Substitutions in a nanobody against a zinc finger protein

The target was a zinc finger DksA/TraR C4-type domain-containing protein from Bacteria candidate phyla.

Target sequence: MDKKTKKQFEELLKKMKQKKEEILKGFEEQFNSNDYNNSETSIYPYHSADIGTDAAMLERDTINMNELMEEIKEIDSAIQKISDNTYGICEICGGEIPEKRLKAIPFVRLCIKCSDKSIKK

Starting nanobody, numbered sequentially: QVQLQESGGGLVQPGGSLRLSCAASGSLSSFFNMGWYRQAPGKQRELVAAIYSLGNINYADSVKGRFTISRDNAKNTVYLQMNSLKPEDTAVYYCTALLKLDFNRYWGQGTQVTVSS

In silico complex, binder last:
């Protein structure tokens, strides 16, 4: 992978990370404002059908935060790979990951063949 | 837990040779890949050599033809033979492995290689 293409992917990864961090901060601000623990929410939404809805929203938000944190970790790993000169190398077989696949999933760890055969699949 | 123990670092003159060893706490078949990274003072960590489960080997361009990675499955050990050493090879060398079970990368503590007259 040439230097110009590496720089383009590095910039893309940094932008993706920044956007995901902004979304994560939004979740953290929501939890810090105690929207789910506010006494107003406790009094009215919980006395009937809203209790189930509030619990489902909290669970979904928690799952979304965890997924977002994992994606940020994968993006950080991909940025480090650019510095290490290992970006775009399949972690299982050591072969090149095609640019088309990297454009679709810039932080992908595996080529298509190894992804199809992965235990994580 | 995965434990990786490096050995074989030291001081050597330019043109000299060293052989690094990395003993794993378990079978090498438990890893997708193993290899060596290095970090010089004030520089980013970089790949030196990696060996993959299907036998593919990747080398950094700066070490091709001078360094050779190999493994001994019976001893659960990976080696880096470093020949024709140059002052720019001076760094802390880290053994690393990607565990199949959890897809996490594990690192040794590092061994210093110094190439100096």
């Amino acid at each position: 992978m040439d230097k110009k293409t590496k720089k383009q992917f590095e910039e893309l990864l940094k932008k993706m990370k920044q956007k995901k961090e902004e979304i994560l901060k939004g979740f953290e601000e929501q939890f810090n404002s105690n929207d789910y623990n506010n006494s107003e929410t406790s009094i009215y939404p919980y006395h009937s059908a809203d209790i189930g809805t509030d619990a489902a929203m909290l669970e979904r938000d928690t799952i979304n935060m965890n997924e977002l944190m994992e994606e940020i970790k994968e993006i950080d790993s991909a940025i480090q790979k650019i510095s290490d000169n290992t970006y775009g190398i399949c972690e299982i077989c050591g072969g090149e990951i095609p640019e088309k696949r990297l454009k679709a999933i810039p932080f992908v760890r595996l080529c298509i063949k190894c992804s199809d055969k992965s235990i994580k699949k | 837990q995965v434990q990786l123990q490096e050995s074989g670092g030291g001081l050597v003159q330019p043109g000299g040779s060293l052989r690094l060893s990395c003993a794993a706490s378990g079978s090498l078949s438990s890893f997708f890949n193993m290899g060596w990274y290095r970090q010089a003072p004030g520089k980013q960590r970089e790949l030196v050599a990696a060996i993959y489960s299907l036998g593919n080997i990747n080398y950094a361009d700066s070490v091709k033809g001078r360094f050779t990675i190999s493994r001994d499955n019976a001893k659960n050990t990976v080696y880096l033979q470093m020949n024709s050493l140059k002052p720019e090879d001076t760094a802390v060398y880290y053994c690393t492995a990607l565990l199949k079970l959890d897809f996490n990368r594990y690192w040794g503590q590092g061994t210093q290689v110094t190439v100096s007259s």

Nothing was measured in a laboratory: every structure and every effect described here was computed.

The first step, Ser53Gln + Asp102Ser + Phe103Met, was predicted to improve binding and became the current lead. In CDR3, Met103 kept phenylalanine's backbone hydrogen bond to target Arg109 and its packing against Arg109 and Leu110, but lost Ile92. Position 53 in CDR2 still only grazed Ile92, and 102 made no lasting contact, so the contacts did not explain the gain.

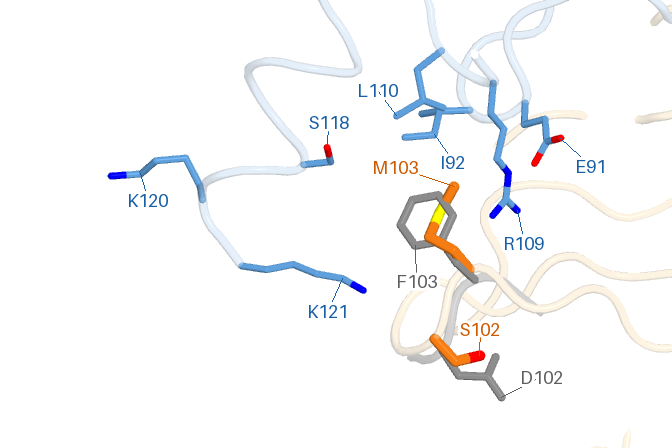
Phe103Met and Asp102Ser near target Ile92, Arg109 and Leu110, with old side chains gray, new ones orange and target residues blue. Each close-up shows one of several predicted models, with close polar atoms joined by dashes; only those that persist from model to model count as bonds in the text.

Tyr52Phe + Asn58Tyr gave a large predicted loss, with no reliable placement on the target. In CDR2, Tyr52 had rested against target Glu91, Cys93 and Gly94, while Asn58 hydrogen-bonded to the Gly94 backbone. A bulky tyrosine may have been unable to replace that short amide.

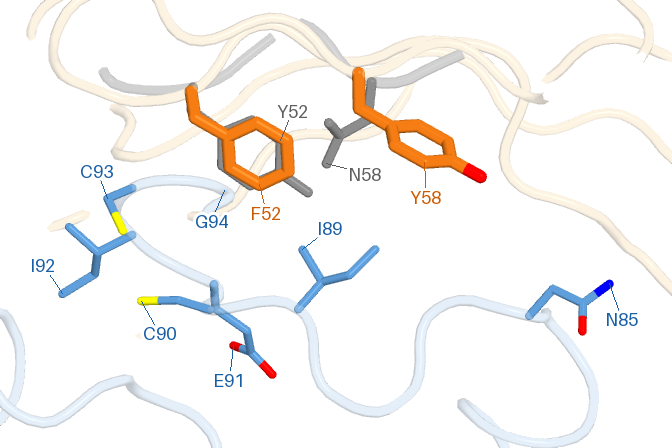
Tyr52Phe and Asn58Tyr beside target residues Ile89 to Gly94.

Phe32Asn + Tyr52Phe + Leu101Arg left predicted binding essentially unchanged and was not kept. Asn32 in CDR1 still packed against target Ile92, Phe52 preserved tyrosine's contacts, and Arg101 lost a marginal touch on Lys121. The tyrosine hydroxyl thus seemed dispensable, pointing to Asn58Tyr as the previous step's likelier problem.

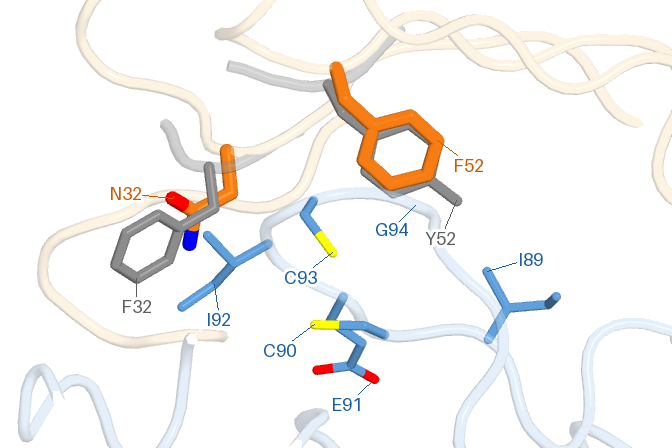
Tyr52Phe and Phe32Asn with target Glu91, Ile92, Cys93 and Gly94.

With Tyr52Leu + Ser102Gly, the modelled interface deteriorated sharply and no credible complex emerged. Leucine lacks the flat ring that had covered target Glu91, Cys93 and Gly94. Ser102 had no stable contact to lose, but glycine could have loosened CDR3.

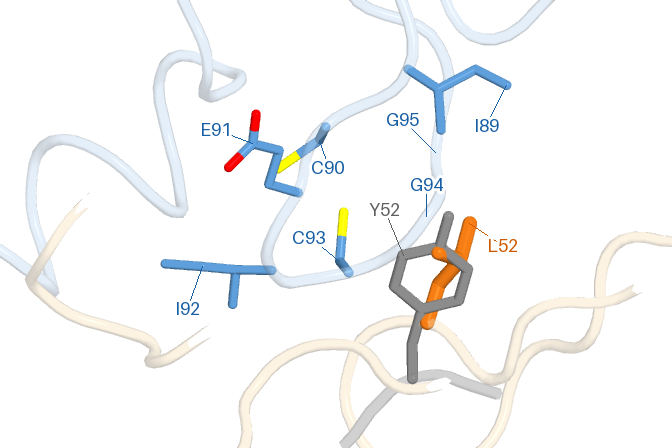
Tyr52Leu, laid onto the earlier design's pose, by target Ile89 to Gly95.

Asn33Thr + Lys100Asn was predicted to impair binding severely, leaving the nanobody's position uncertain. Asn33 in CDR1 had hydrogen-bonded to the backbone of target Glu91, which the shorter, branched threonine might not reach. Lys100 in CDR3 had also made a backbone hydrogen bond, to target Lys121, so either substitution could have mattered.

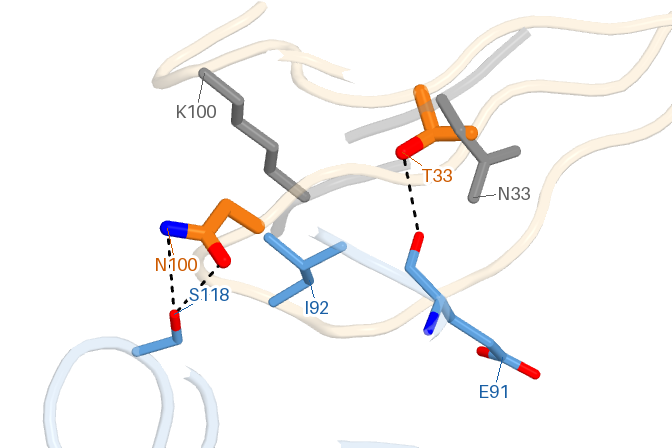
Asn33Thr and Lys100Asn with target Glu91, Ile92 and Ser118.

Tyr52Gln + Leu98Met + Leu101Thr brought a large predicted loss, without a trustworthy binding arrangement. Tyr52 and the CDR3 residue Leu98 had both leaned on target Glu91, whereas Leu101 only brushed Lys121. Two more flexible side chains may have supported Glu91 poorly.

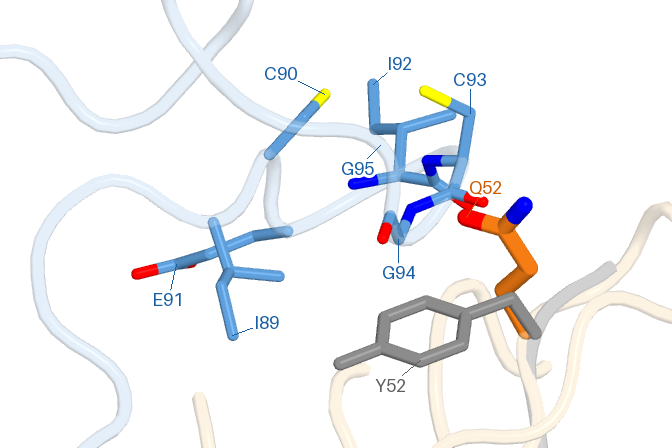
Tyr52Gln, superimposed on the earlier design's pose, near target Glu91, Cys93 and Gly94.

After Phe32Met + Tyr52Leu + Asn58Tyr, the modelled interface deteriorated badly, and no dependable pose remained. The original residues had all touched target Glu91 to Gly94. Losing two rings and the amide that bonded to Gly94 plausibly undermined this patch, though their shares could not be separated.

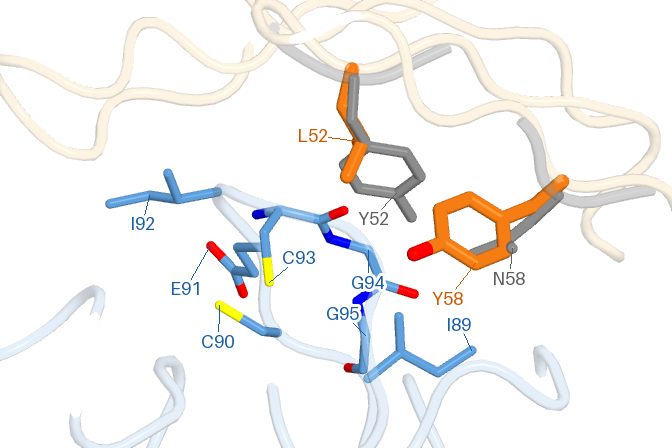
Tyr52Leu and Asn58Tyr, laid onto the earlier design's pose, beside target Ile89 to Gly95.

Tyr52Trp + Leu98Phe produced a large predicted loss and no convincing complex. Both substitutions enlarged side chains that had packed against target Glu91, so crowding was a reasonable inference. An aromatic residue at 52 was not enough in this combination.

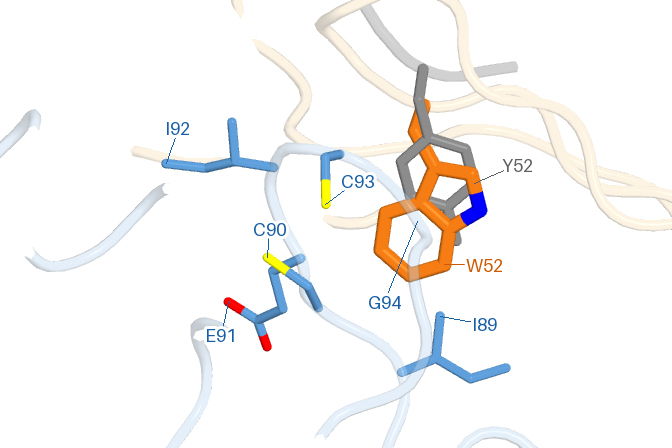
Tyr52Trp beside target Glu91, Cys93 and Gly94.

Phe32Lys + Lys100Gln was predicted to impair binding, though less drastically. Lys32 merely skimmed target Glu91 and Ile92, where phenylalanine had packed on Ile92; a charged tip probably suited that hydrophobic residue poorly. Gln100 lost the backbone bond to target Lys121. The binder's Tyr52 gained contact with Ile92, evidently without compensating.

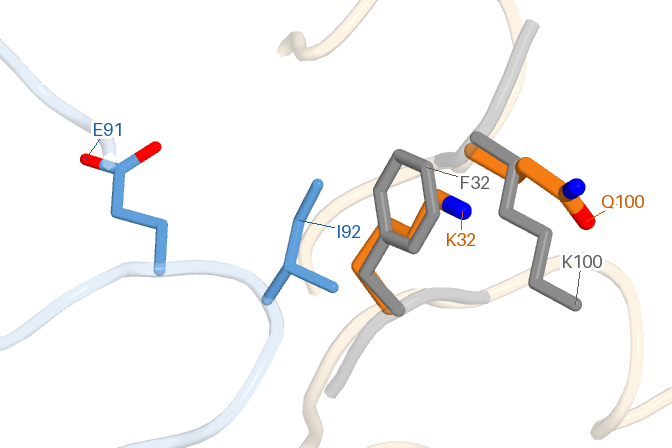
Phe32Lys and Lys100Gln with target Glu91 and Ile92.

Tyr52Asn + Gln53Met + Lys100Glu caused a large predicted loss, and the nanobody could not be placed with confidence. Asparagine offered much less surface to target Glu91, Cys93 and Gly94 than tyrosine had. Gln53 had only grazed Ile92, but the charge reversal at 100, previously bonded to target Lys121, could also have contributed.

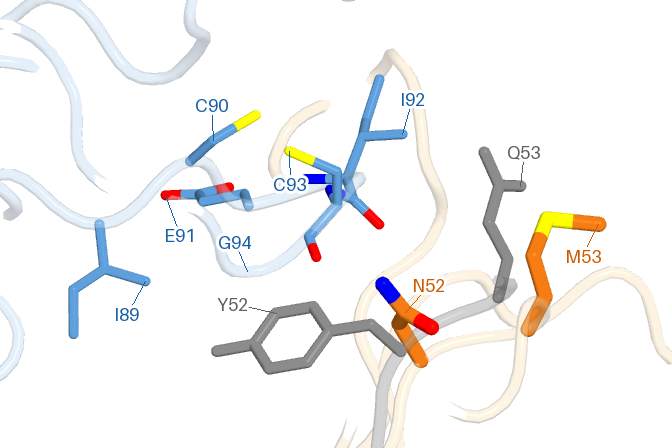
Tyr52Asn and Gln53Met, overlaid on the earlier design's pose, near target Ile89 to Gly94.

The modelled interface deteriorated greatly with Phe32Arg + Asn33Pro + Ser102Gly, which yielded no reliable pose. Arginine introduced charge where phenylalanine had met target Ile92, and proline removed the amide that had bonded to the Glu91 backbone. Proline and glycine might also have reshaped CDR1 and CDR3.

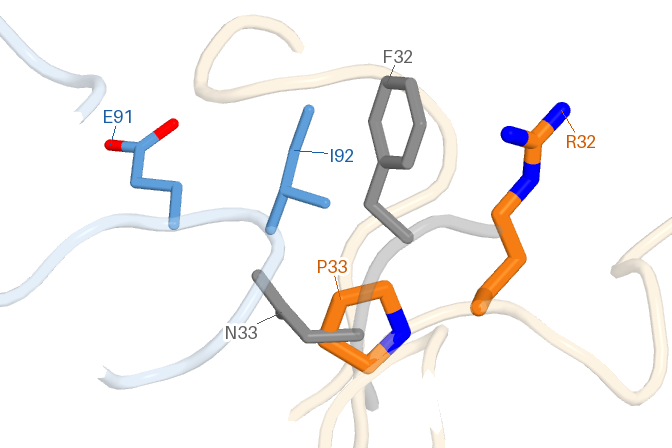
Phe32Arg and Asn33Pro beside target Glu91 and Ile92.

Leu54Phe + Ser102Asp gave a predicted gain and became the current lead. In CDR2, Phe54 packed against target Cys93, where leucine had made no persistent contact. Nearby, the binder's Tyr52 added packing on Ile89 and Ile92, and Gln53 formed a backbone-to-backbone hydrogen bond with Ile92. The restored Asp102 still had no steady partner, so the new ring, apparently seating CDR2 more closely, was the likelier cause.

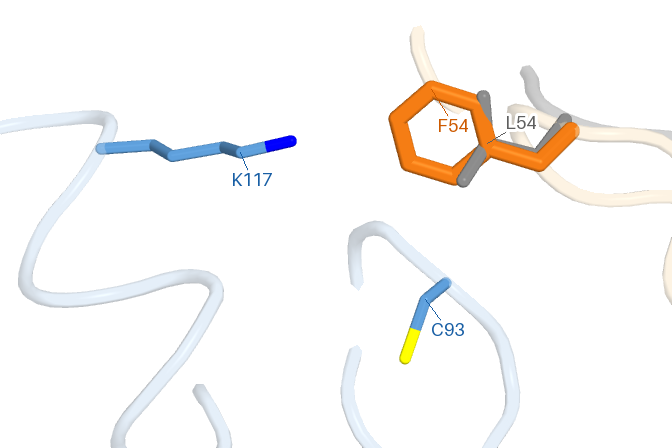
Leu54Phe with target Cys93 and Lys117.

Phe32Asn + Met34Val + Tyr52Phe was predicted to improve binding and was carried forward as the current lead. Asn32 retained packing on target Ile92, Phe52 kept Ile89 and Glu91 through Gly94, and position 34 in CDR1 had no stable contact before or after. The binder's Arg45 lost its salt bridge to target Asp84, and its Asn56 lost a hydrogen bond to the Gly94 backbone. These contacts did not account for the gain. The substitutions at 32 and 52 had earlier been neutral alongside Leu101Arg, so Val34, the retained Leu101 or the altered background might have made the difference.

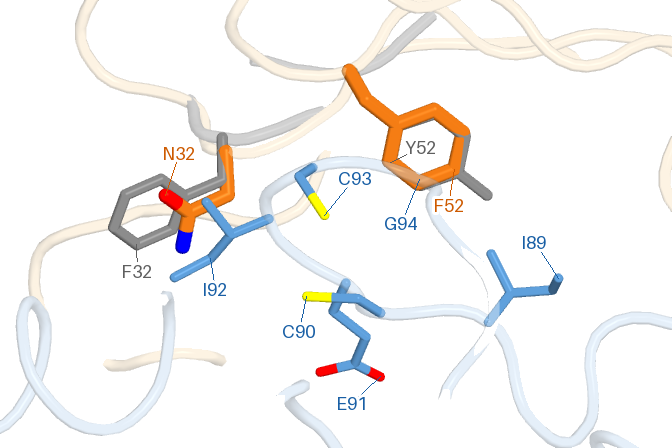
Tyr52Phe and Phe32Asn against target Ile89 to Gly94.

Asn32Gln + Asn33Lys + Phe52Gly led to a large predicted loss, with no credible placement. Glycine removed a side chain that had spanned target Ile89 and Glu91 through Gly94. Longer residues at 32 and 33 may also have disturbed the packing on Ile92 and the bond to the Glu91 backbone.

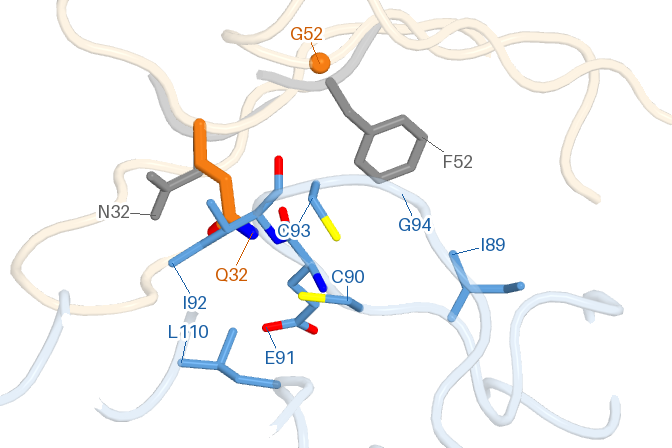
Phe52Gly and Asn32Gln, laid onto the earlier design's pose, near target Ile89 to Gly94 and Leu110.

Gln53Glu + Phe54Leu + Asn58Gln was predicted to impair binding greatly, although a pose survived. Glu53 kept its packing and backbone bond with target Ile92, and Gln58 still bonded to Gly94, but Leu54 lost contact with Cys93. This supported a role for Phe54, though a new negative charge near target Glu91 or the longer amide could also have been costly.

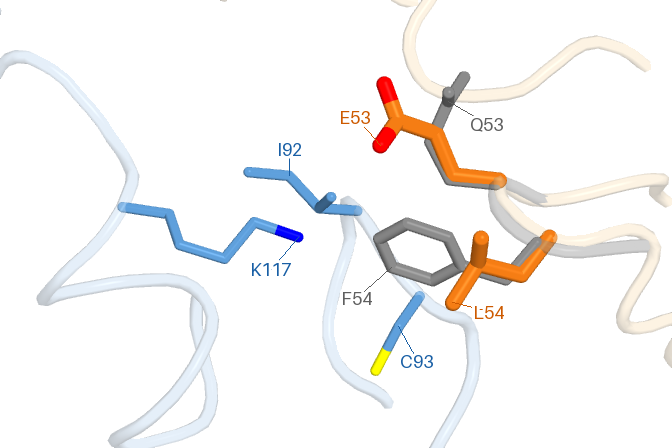
Gln53Glu and Phe54Leu with target Ile92, Cys93 and Lys117.

Under Asn33Arg + Phe52Ser + Asn56Tyr, the modelled interface deteriorated severely and no dependable complex was found. Asn33 and the CDR2 residue Asn56 had bonded to the backbones of target Glu91 and Cys93, respectively. Replacing both with bulky residues while shrinking the ring at 52 probably spoiled the fit.

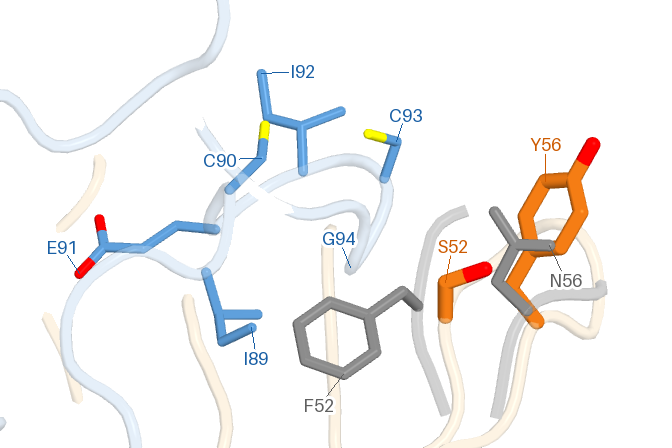
Phe52Ser and Asn56Tyr, overlaid on the earlier design's pose, beside target Ile89 to Gly94.

The best design overall came from the Phe32Asn + Met34Val + Tyr52Phe step and also carried Ser53Gln, Leu54Phe and Phe103Met. It showed a large predicted gain over the start, with an interface modelled at moderate confidence.

Final nanobody: QVQLQESGGGLVQPGGSLRLSCAASGSLSSFNNVGWYRQAPGKQRELVAAIFQFGNINYADSVKGRFTISRDNAKNTVYLQMNSLKPEDTAVYYCTALLKLDMNRYWGQGTQVTVSS

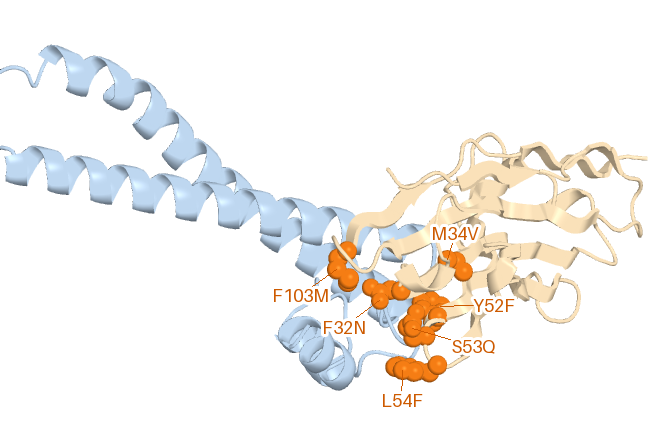
The whole final complex, with the target pale blue, the binder pale orange and side chains that differ from the start as orange spheres.

The predictions favored a binder that covered the target loop from Ile89 to Gly94 with rings and met its backbone with short amides. On the binder, this meant phenylalanine or tyrosine at 52, phenylalanine at 54, and asparagines at 33, 56 and 58, bonding to target Glu91, Cys93 and Gly94, respectively. Gln53 and either asparagine or phenylalanine at 32 engaged target Ile92, Leu98 packed on Glu91, and Met103 met Arg109. Framework Tyr37 and Leu47, never varied, held the region of target Asp84 and Thr86.

The predictions disfavored variants with a non-aromatic residue or tryptophan at 52, a positive charge at 32, glycine at 102, or replacements for Leu98, Lys100 or those three asparagines. Because every step combined substitutions, these preferences remained inferences rather than isolated effects.